# Nanobody substitutions against a Mycobacteriaceae DUF2849 protein

The target is a DUF2849 domain-containing protein from Mycobacteriaceae.

Target sequence: MSAHRIDGQLYAIANAGWKHNFRDGAEAQVVYAGKTTPMRGELISDPASVGELAHRCAESYGVKRAQTMLGLKFREPRMPTVEEFADAAAREKIAAIRFTAVH

Starting nanobody, numbered sequentially along the chain: QVQLQESGGGLVQAGGSLRLSCVASGRTSASDMMVWFRQAPGKERKFVAAINNVIIQPAESVKGRFTISRDNAKNTVHLQMNSLKPEDTAVYYCHSAPFGEDPSYWGKGTQVTVSS

Co-folded model of the target and the binder:
């Protein structure tokens, strides 16, 4: 698992297990860029939404770096589509956590 | 292929402190989520705190009193428990949930008893 920043918002990509701690929203300390910050996490489990998020993360990294940064192997030497990411999320039960600042 | 062993439990008076340790051996990664759960008699296991390289998350009920930390050099996760209450009495379990793996791993547990 790693943290990803898109449009000023911080996310994590997660599979089964601890993700259930965020199903109703929860606070956590998030370690990002060498800093630990209190944040509120909200679960994103809809495969279409996860697919869009993963695709945006991959676009920001580029095809080569996206595999390393997301911990994924792409089947073809190209950027997967939003639908391909969504299908993978549904199949592997992958979710995301959206982190926002605590005021 | 991951073995987990808890230690540090015992009997303590209310208001006291204990430090639990969980040593992991076998295939481990800093990105693996390491979790403390507890189970009081007749109740289901409840989440206490979690840690990996991105997240540090105590349960709301123990926030401010319990601190989870890790020592990567020793593959050890700690739970510092302060201001203990009788309601904290439980068996405390260490749990490892590696990303992308179906099987999850549990320790045998360590008893914590908090007397009035």
């Amino acid at each position: 698992m790693s943290a990803h920043r898109i449009d000023g918002q911080l996310y994590a990509i997660a599979n089964a297990g601890w993700k259930h701690n965020f199903r109703d929203g929860a606070e956590a300390q998030v370690v990002y860029a060498g800093k630990t910050t209190p944040m509120r996490g909200e679960l994103i489990s809809d495969p279409a939404s996860v697919g869009e998020l993963a695709h945006r993360c991959a676009e920001s990294y580029g095809v080569k770096r996206a595999q390393t940064m997301l911990g994924l192997k792409f089947r073809e030497p190209r950027m997967p589509t939003v639908e391909e990411f969504a299908d993978a999320a549904a199949r592997e039960k992958i979710a995301a956590i959206r982190f926002t600042a605590v005021h | 292929q991951v073995q987990l062993q808890e230690s540090g439990g015992g009997l303590v008076q209310a208001g006291g402190s204990l430090r639990l340790s969980c040593v992991a051996s076998g295939r481990t990664s800093a990105s693996d989520m390491m979790v403390w759960f507890r189970q009081a008699p007749g109740k289901e296991r409840k989440f206490v705190a979690a840690i990996n390289n991105v997240i540090i998350q105590p349960a709301e009920s123990v926030k401010g009193r319990f601190t989870i930390s890790r020592d990567n050099a020793k593959n050890t996760v700690h739970l510092q428990m302060n201001s203990l209450k009788p309601e904290d009495t439980a068996v405390y379990y260490c749990h490892s949930a590696p990303f992308g793996e179906d099987p999850s791993y549990w320790g045998k547990g360590t008893q914590v008893t908090v007397s009035s």

All structures and effects described here are computed predictions, so real binding may differ.

## CDR3 and the CDR2 hydrophobic contact

The first variant is D102S, at a binder CDR3 aspartate with no consistent target contact. Predicted affinity is essentially unchanged. The serine stays clear of the target too, so this charge seems to matter little. The starting sequence remains the working design.

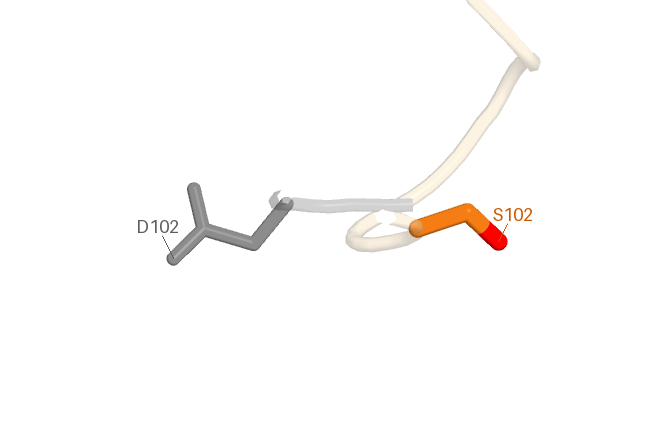
D102S with the old binder overlaid on the new pose, the old side chain gray and the new orange; target residues, blue in these close-ups, are too distant to appear. The close-ups each come from a single predicted structure, whose polar contacts are dashed; a bond that most other predictions lack is treated as absent in the text.

F99L replaces a CDR3 phenylalanine that rests against target A14 and N15. Predicted binding stays about level. Leucine retains only the N15 contact, suggesting that the ring adds little here, but phenylalanine stays.

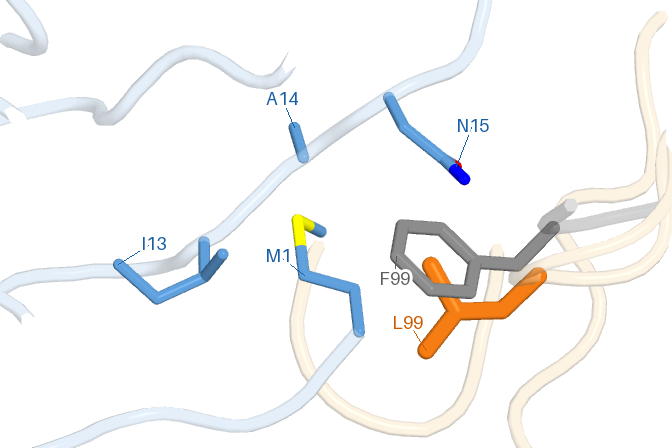
F99L beside target M1, I13, A14 and N15.

I55H changes a CDR2 isoleucine nestled among target M1, W18, F22 and F99. This variant is a far poorer predicted binder and is dropped. It has no reliable modelled placement on the target. The likely problem is burying a polar imidazole among hydrophobic side chains that offer little to satisfy its nitrogens.

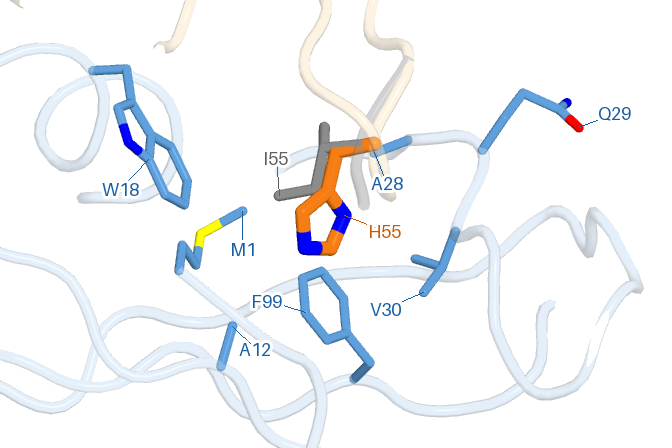
I55H overlaid on the earlier design's pose, near target M1, W18, V30 and F99.

G100A adds a methyl group to a CDR3 glycine that only grazes target N15. The modelled interaction hardly changes. Alanine grazes N15 in the same way, apparently tolerated without adding anything, and is not kept.

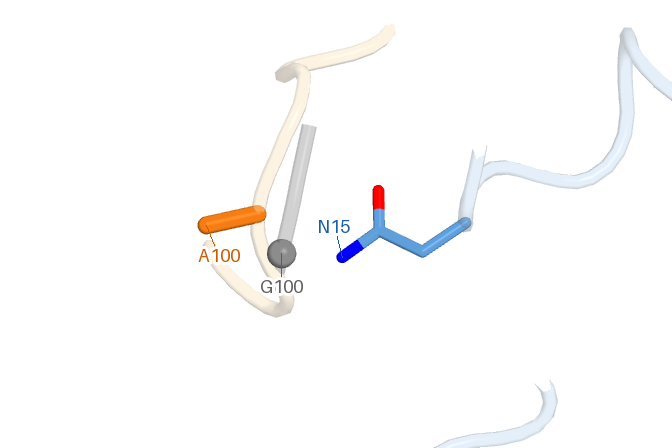
G100A next to target N15.

A97Y/F99Y/D102N alters CDR3 more broadly. Of the original residues, only binder F99 has lasting contacts, with target A14 and N15. Predicted affinity is higher, and this becomes the working design. Binder Y97 reaches target G17, where the lack of a side chain can let a ring lie close to the helix. Binder Y99 leans on target M1, and in CDR1, S31 gains a hydrogen bond to that methionine's backbone. N102 makes no lasting contact. The tyrosines plausibly help by covering more surface, though no substitution can be credited individually.

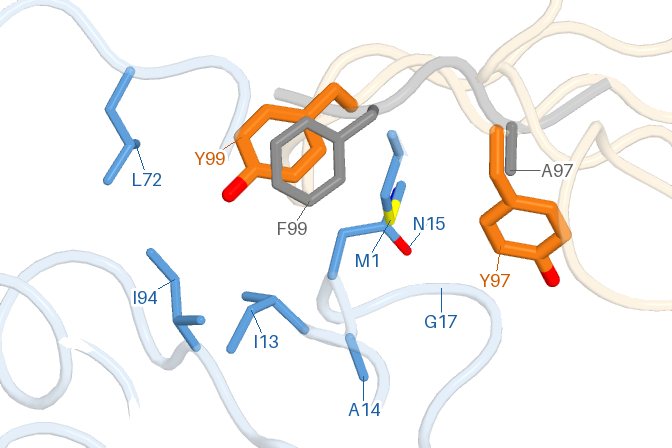
F99Y and A97Y with target M1, A14, N15 and G17.

## Around the target's N-terminus

N53V/V54I/Q57L makes CDR2 more hydrophobic. Binder N53 hydrogen bonds to the backbone of target M1, while V54 contacts target M1 and S2 and pairs backbones with target V31. Binder Q57 hydrogen bonds to target N21 and lies against it, F22 and A28. The modelled interaction gets much weaker, so the variant is discarded. No dependable pose emerges. Valine and leucine cannot reproduce the amides' hydrogen bonds, which may explain the loss, although extra bulk at 54 could contribute.

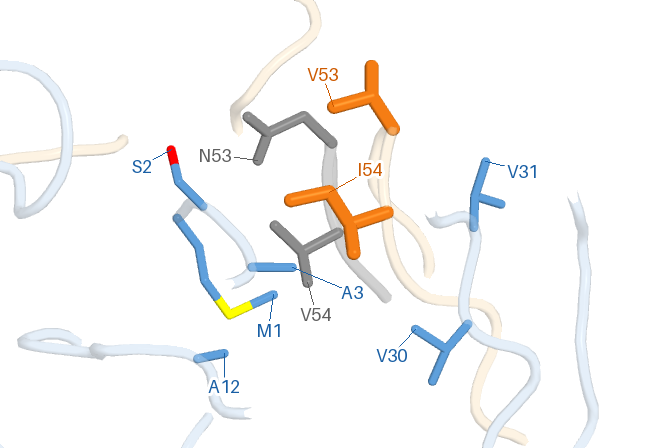
V54I and N53V near target M1, S2, A3 and V31.

N53D/G100N/E101Y changes that same M1-bonded asparagine, the glycine near target N15, and a CDR3 glutamate without lasting contacts. Predicted binding is weaker, and none of these is kept. Binder Y101 finds target N15, L72 and I94, but N100 only brushes target G71, and D53 only brushes target M1 and V31. Aspartate cannot donate a hydrogen bond as asparagine does, so the lost M1 bond may outweigh the new packing.

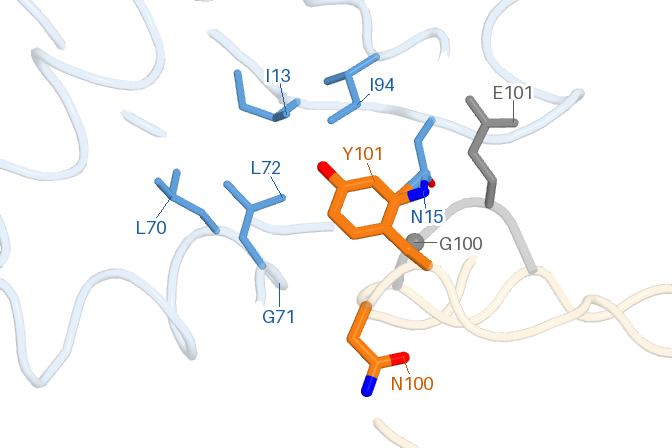
E101Y and G100N near target N15, G71, L72 and I94, with the old binder overlaid on the new pose.

V54S/Y97M/Y99F replaces the valine beside target M1 and S2, along with the tyrosines touching target G17 and M1. The combination is predicted to destabilize the complex and is set aside. Binder S54 retains the pairing with target V31 and bonds to the A3 backbone, but leaves M1. Binder M97 touches target G17 and W18, and binder F99 spreads over target residues 13–15 and 70–72. The hydrogen bond to target M1 passes from binder N53 to N52, and I55 loses target F22. Reduced packing around M1 may cost more than the new contacts repay.

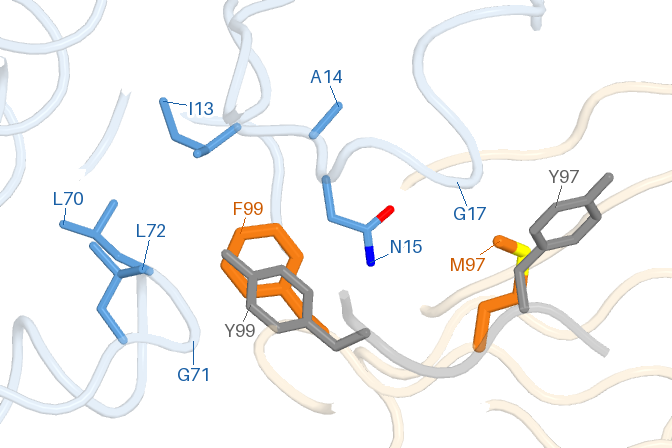
Y99F and Y97M among target I13, N15, G17, L70 and L72.

V54W puts a large ring in place of the same valine, next to target M1, S2 and V31. Predicted affinity is lower, so valine stays. Tryptophan preserves the backbone pairing, bonds to the M1 backbone and extends to target A3, A12, V30 and F99. However, binder S31 and N53 lose their hydrogen bonds to M1, and Q57 loses its bond to target N21. The ring probably gains room by displacing useful neighbours.

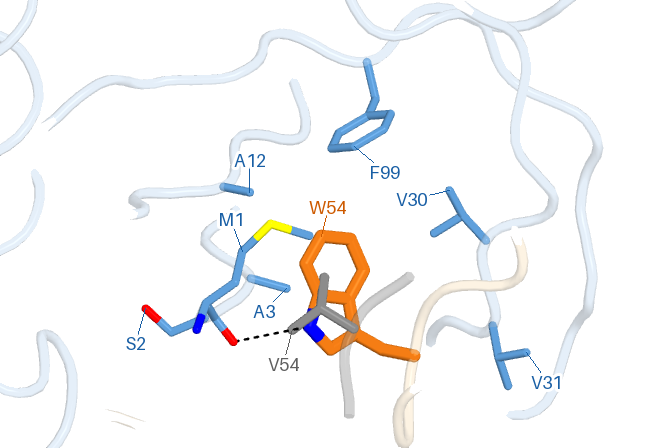
V54W among target M1, S2, A3, A12, V30 and F99.

## CDR1 and the CDR2 strand pairing

A30S adds a hydroxyl to a CDR1 alanine that does not engage the target. Predicted binding is much the same. Serine finds no target partner either, which probably explains the indifference, and the working design stands.

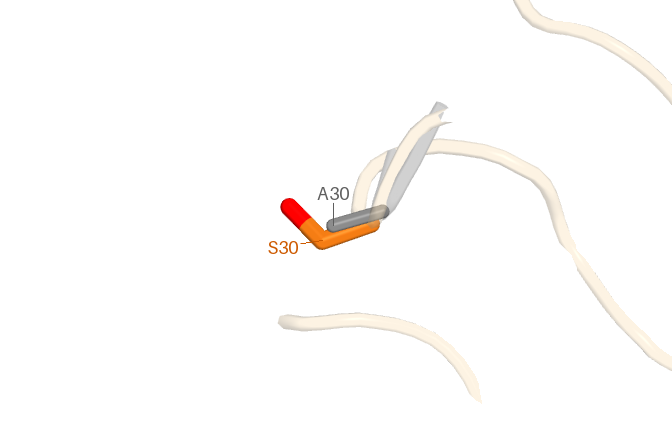
A30S, with no target residue close enough to be drawn.

M33V/V54L/I56P changes the CDR1 methionine touching target W18, the valine beside target M1 and S2, and an isoleucine whose backbone hydrogen bonds to target Q29. Predicted affinity is far lower, and the variant is dropped. It has no trustworthy pose. Binder positions 54 and 56 normally run along the target strand like an added strand of sheet, and proline, lacking a backbone NH, could disrupt that pairing. The other substitutions may share the blame.

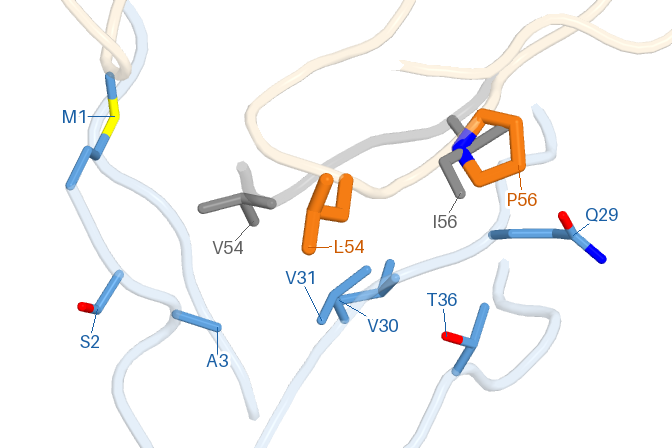
V54L and I56P overlaid on the earlier design's pose, near target M1, Q29, V30 and V31.

I55V trims the isoleucine, which in this working design touches target W18, F22 and F99. The modelled interaction is about as strong as before. Valine retains W18 and F99 but lets go of F22, while binder Q57 gains a bond to the target N21 backbone. A slightly smaller branched hydrophobe seems adequate, though it is not adopted.

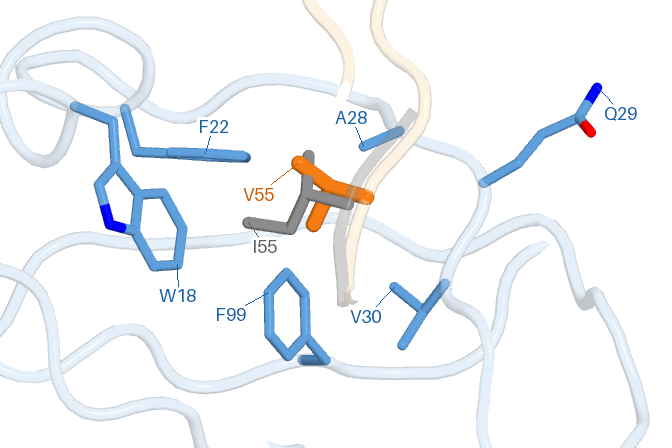
I55V near target W18, F22, A28 and F99.

## CDR3 and the contacts near the target's helices

E101R reverses the charge of the CDR3 glutamate, which has no persistent target partner. Predicted binding is stronger, and R101 joins the working design. Arginine has no persistent partner either. Binder Q57 gains the bond to the target N21 backbone and I55 loses target F22, but those shifts also accompany I55V without benefit. The contacts therefore do not explain the gain; longer-range electrostatics or loop shape might.

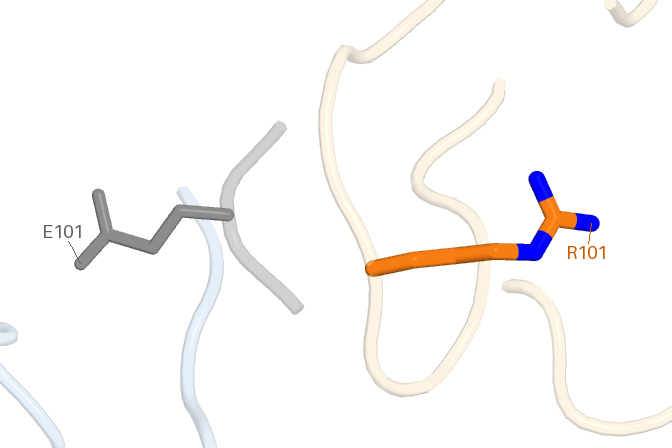
E101R with the old binder overlaid on the new pose and no target residue near enough to show.

S31F/I55F/I56V replaces the serine bonded to target M1, the isoleucine now touching target M1, W18 and F99, and the isoleucine paired with target Q29. It is predicted to destabilize the complex greatly and is discarded. Binder F31 makes no lasting contact, though D32 takes up a bond to M1. Binder F55 contacts target M1, W18, F22, A28 and V30, and V56 preserves the pairing. Binder N53 and Q57 lose their hydrogen bonds to the target, perhaps because the larger ring at 55 shifts CDR2.

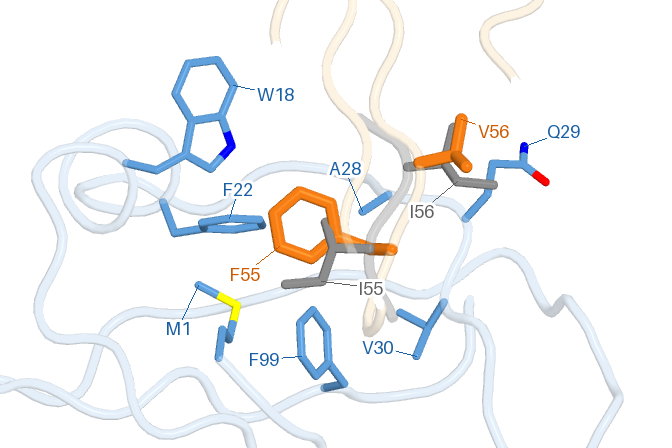
I55F and I56V with target M1, W18, F22, A28, Q29 and V30.

I55V/Q57N/Y97I shrinks the isoleucine against target M1, W18 and F99, the glutamine bonded to target N21, and the tyrosine now covering target A16, G17 and W18. The result is a much poorer predicted binder, and it is not kept. Binder V55 makes only glancing contacts, N57 bonds to the target E27 backbone instead of N21, and I97 touches only target A16. Binder Y99 gains a bond to the target L70 backbone. Since I55V alone was tolerated earlier, lost reach at 57 or 97 is the likelier cause, possibly compounded by the valine.

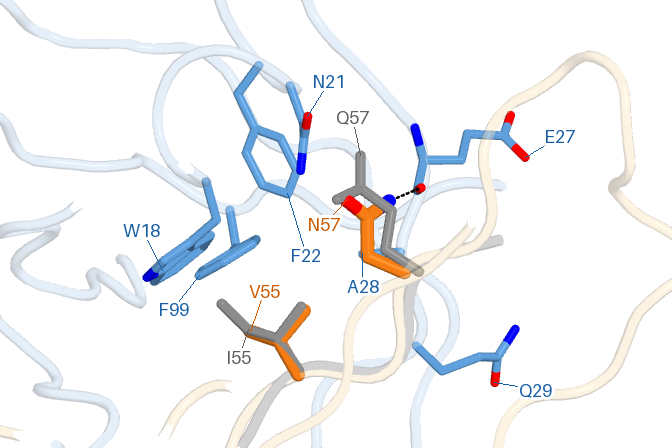
Q57N and I55V near target W18, N21, E27 and A28.

N53Q/V54L/Y99R lengthens the asparagine bonded to target M1 and the valine against target residues 1–3. It also replaces binder Y99, which now contacts target M1 and G71 and hydrogen bonds to the M69 and G71 backbones. Predicted binding is much weaker, and the working design stays. Binder L54 keeps its backbone pairing, but Q53 and R99 only skim the target. Binder S31 loses its bond to M1, and Q57 its bond to the target N21 backbone. The longer, flexible side chains seem unable to reproduce the close fit around M1.

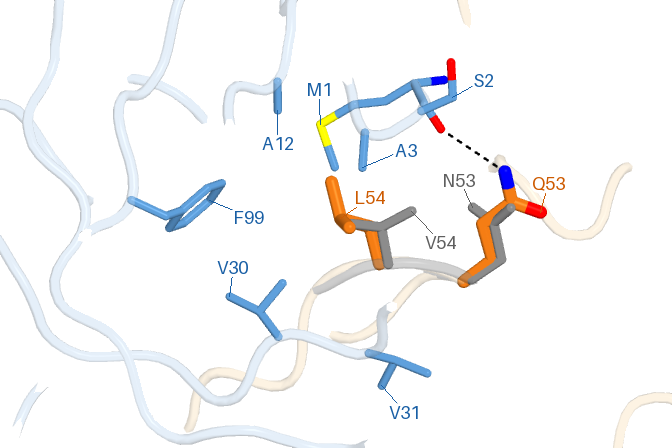
V54L and N53Q beside target M1, A3, V30 and V31.

S31D/Y97H/Y99R changes the serine bonded to target M1, the tyrosine over target residues 16–18, and the tyrosine bridging target M1 and G71. Again the modelled interaction gets far weaker, and the variant is dropped. Binder D31 only grazes M1, H97 retains just target A16, and R99 lightly brushes target M1, T68 and G71. Binder Q57 also loses its bond to the target N21 backbone. Both R99 variants fare badly, which fits a preference for tyrosine without isolating it.

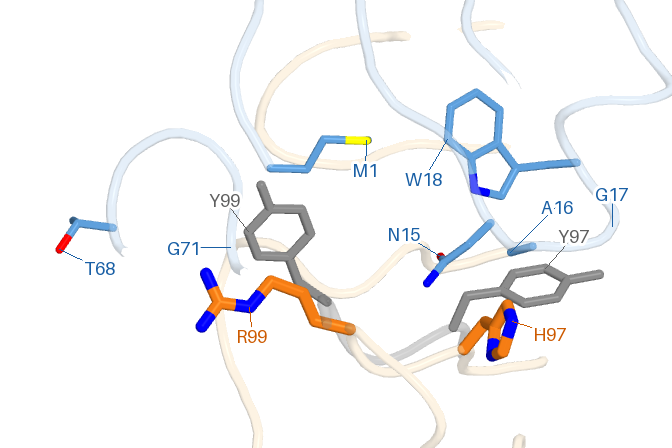
Y99R and Y97H near target M1, A16, G17, W18 and G71.

## The side chain beside target Q29

I56V removes one carbon from a binder residue whose listed hold on the target is a backbone hydrogen bond to Q29. Predicted affinity is lower, so isoleucine stays. That bond survives, and binder G100 even gains a backbone bond to target N15. The contacts do not account for the decline.

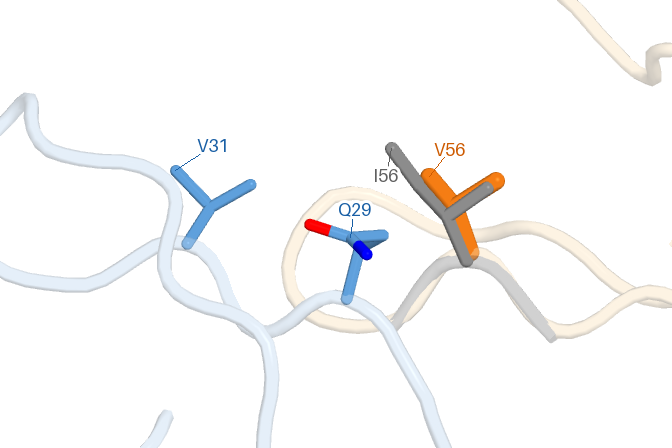
I56V beside target Q29 and V31.

I56L moves the branch point of the same Q29-paired isoleucine. This variant is a far poorer predicted binder and is not adopted. Leucine retains the backbone bond and adds packing against target Q29, but neighbouring binder Q57 loses its hydrogen bonds to target N21. Taken with I56V, this suggests that both isoleucine's size and its strand-favoring beta branch help position CDR2.

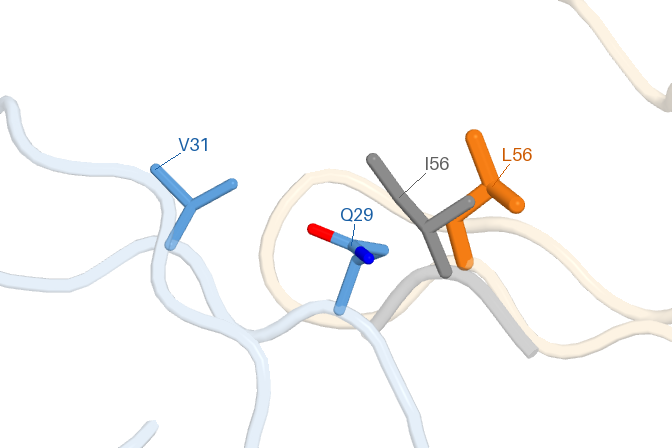
I56L beside target Q29 and V31.

## What the target wants from a binder

The best design overall carries A97Y/F99Y/E101R/D102N. Its predicted binding is far stronger than that of the starting nanobody, and its modelled interface is of moderate confidence.

Final sequence: QVQLQESGGGLVQAGGSLRLSCVASGRTSASDMMVWFRQAPGKERKFVAAINNVIIQPAESVKGRFTISRDNAKNTVHLQMNSLKPEDTAVYYCHSYPYGRNPSYWGKGTQVTVSS

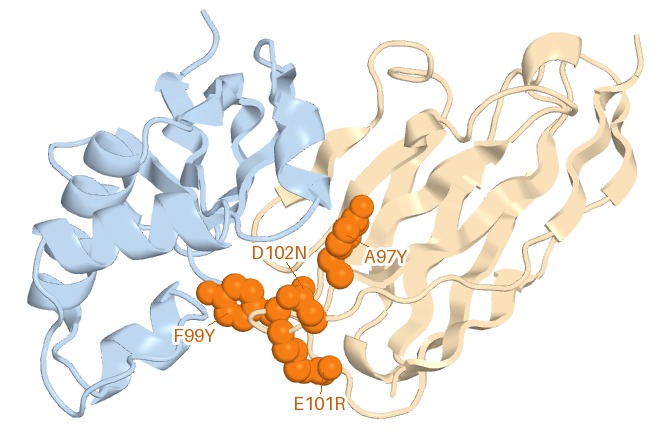
The whole final complex, with the target pale blue, the binder pale orange and the side chains that differ from the start as orange spheres.

The predictions favor a CDR2 that pairs with the target strand, through binder V54 to target V31 and binder I56 to target Q29. They prefer compact valine at 54 and specifically isoleucine at 56. Between them, position 55 suits a branched aliphatic residue, isoleucine or valine, against target W18 and F99.

Around this core, the favored design keeps binder S31 and N53 bonded to the target M1 backbone, and Q57 long enough to reach target N21. Binder M33 touches target W18, framework F47 touches target N21, and K63 forms a salt bridge with target E27, though none of these contacts is tested alone.

In CDR3, the predictions favor a tyrosine at 97 over target residues 16–18 and another at 99 between target M1 and the backbone around G71, with evidence only from combined substitutions. Arginine is preferred to glutamate at 101 despite making no lasting contact. Binder positions 30, 100 and 102 tolerate the small single changes tried.

The predictions argue against histidine at 55, tryptophan at 54, and valine or leucine at 56. Less directly, they disfavor proline in the paired strand and arginine at 99. Above all, they discourage extra packing that comes at the expense of the hydrogen bonds to target M1 and N21.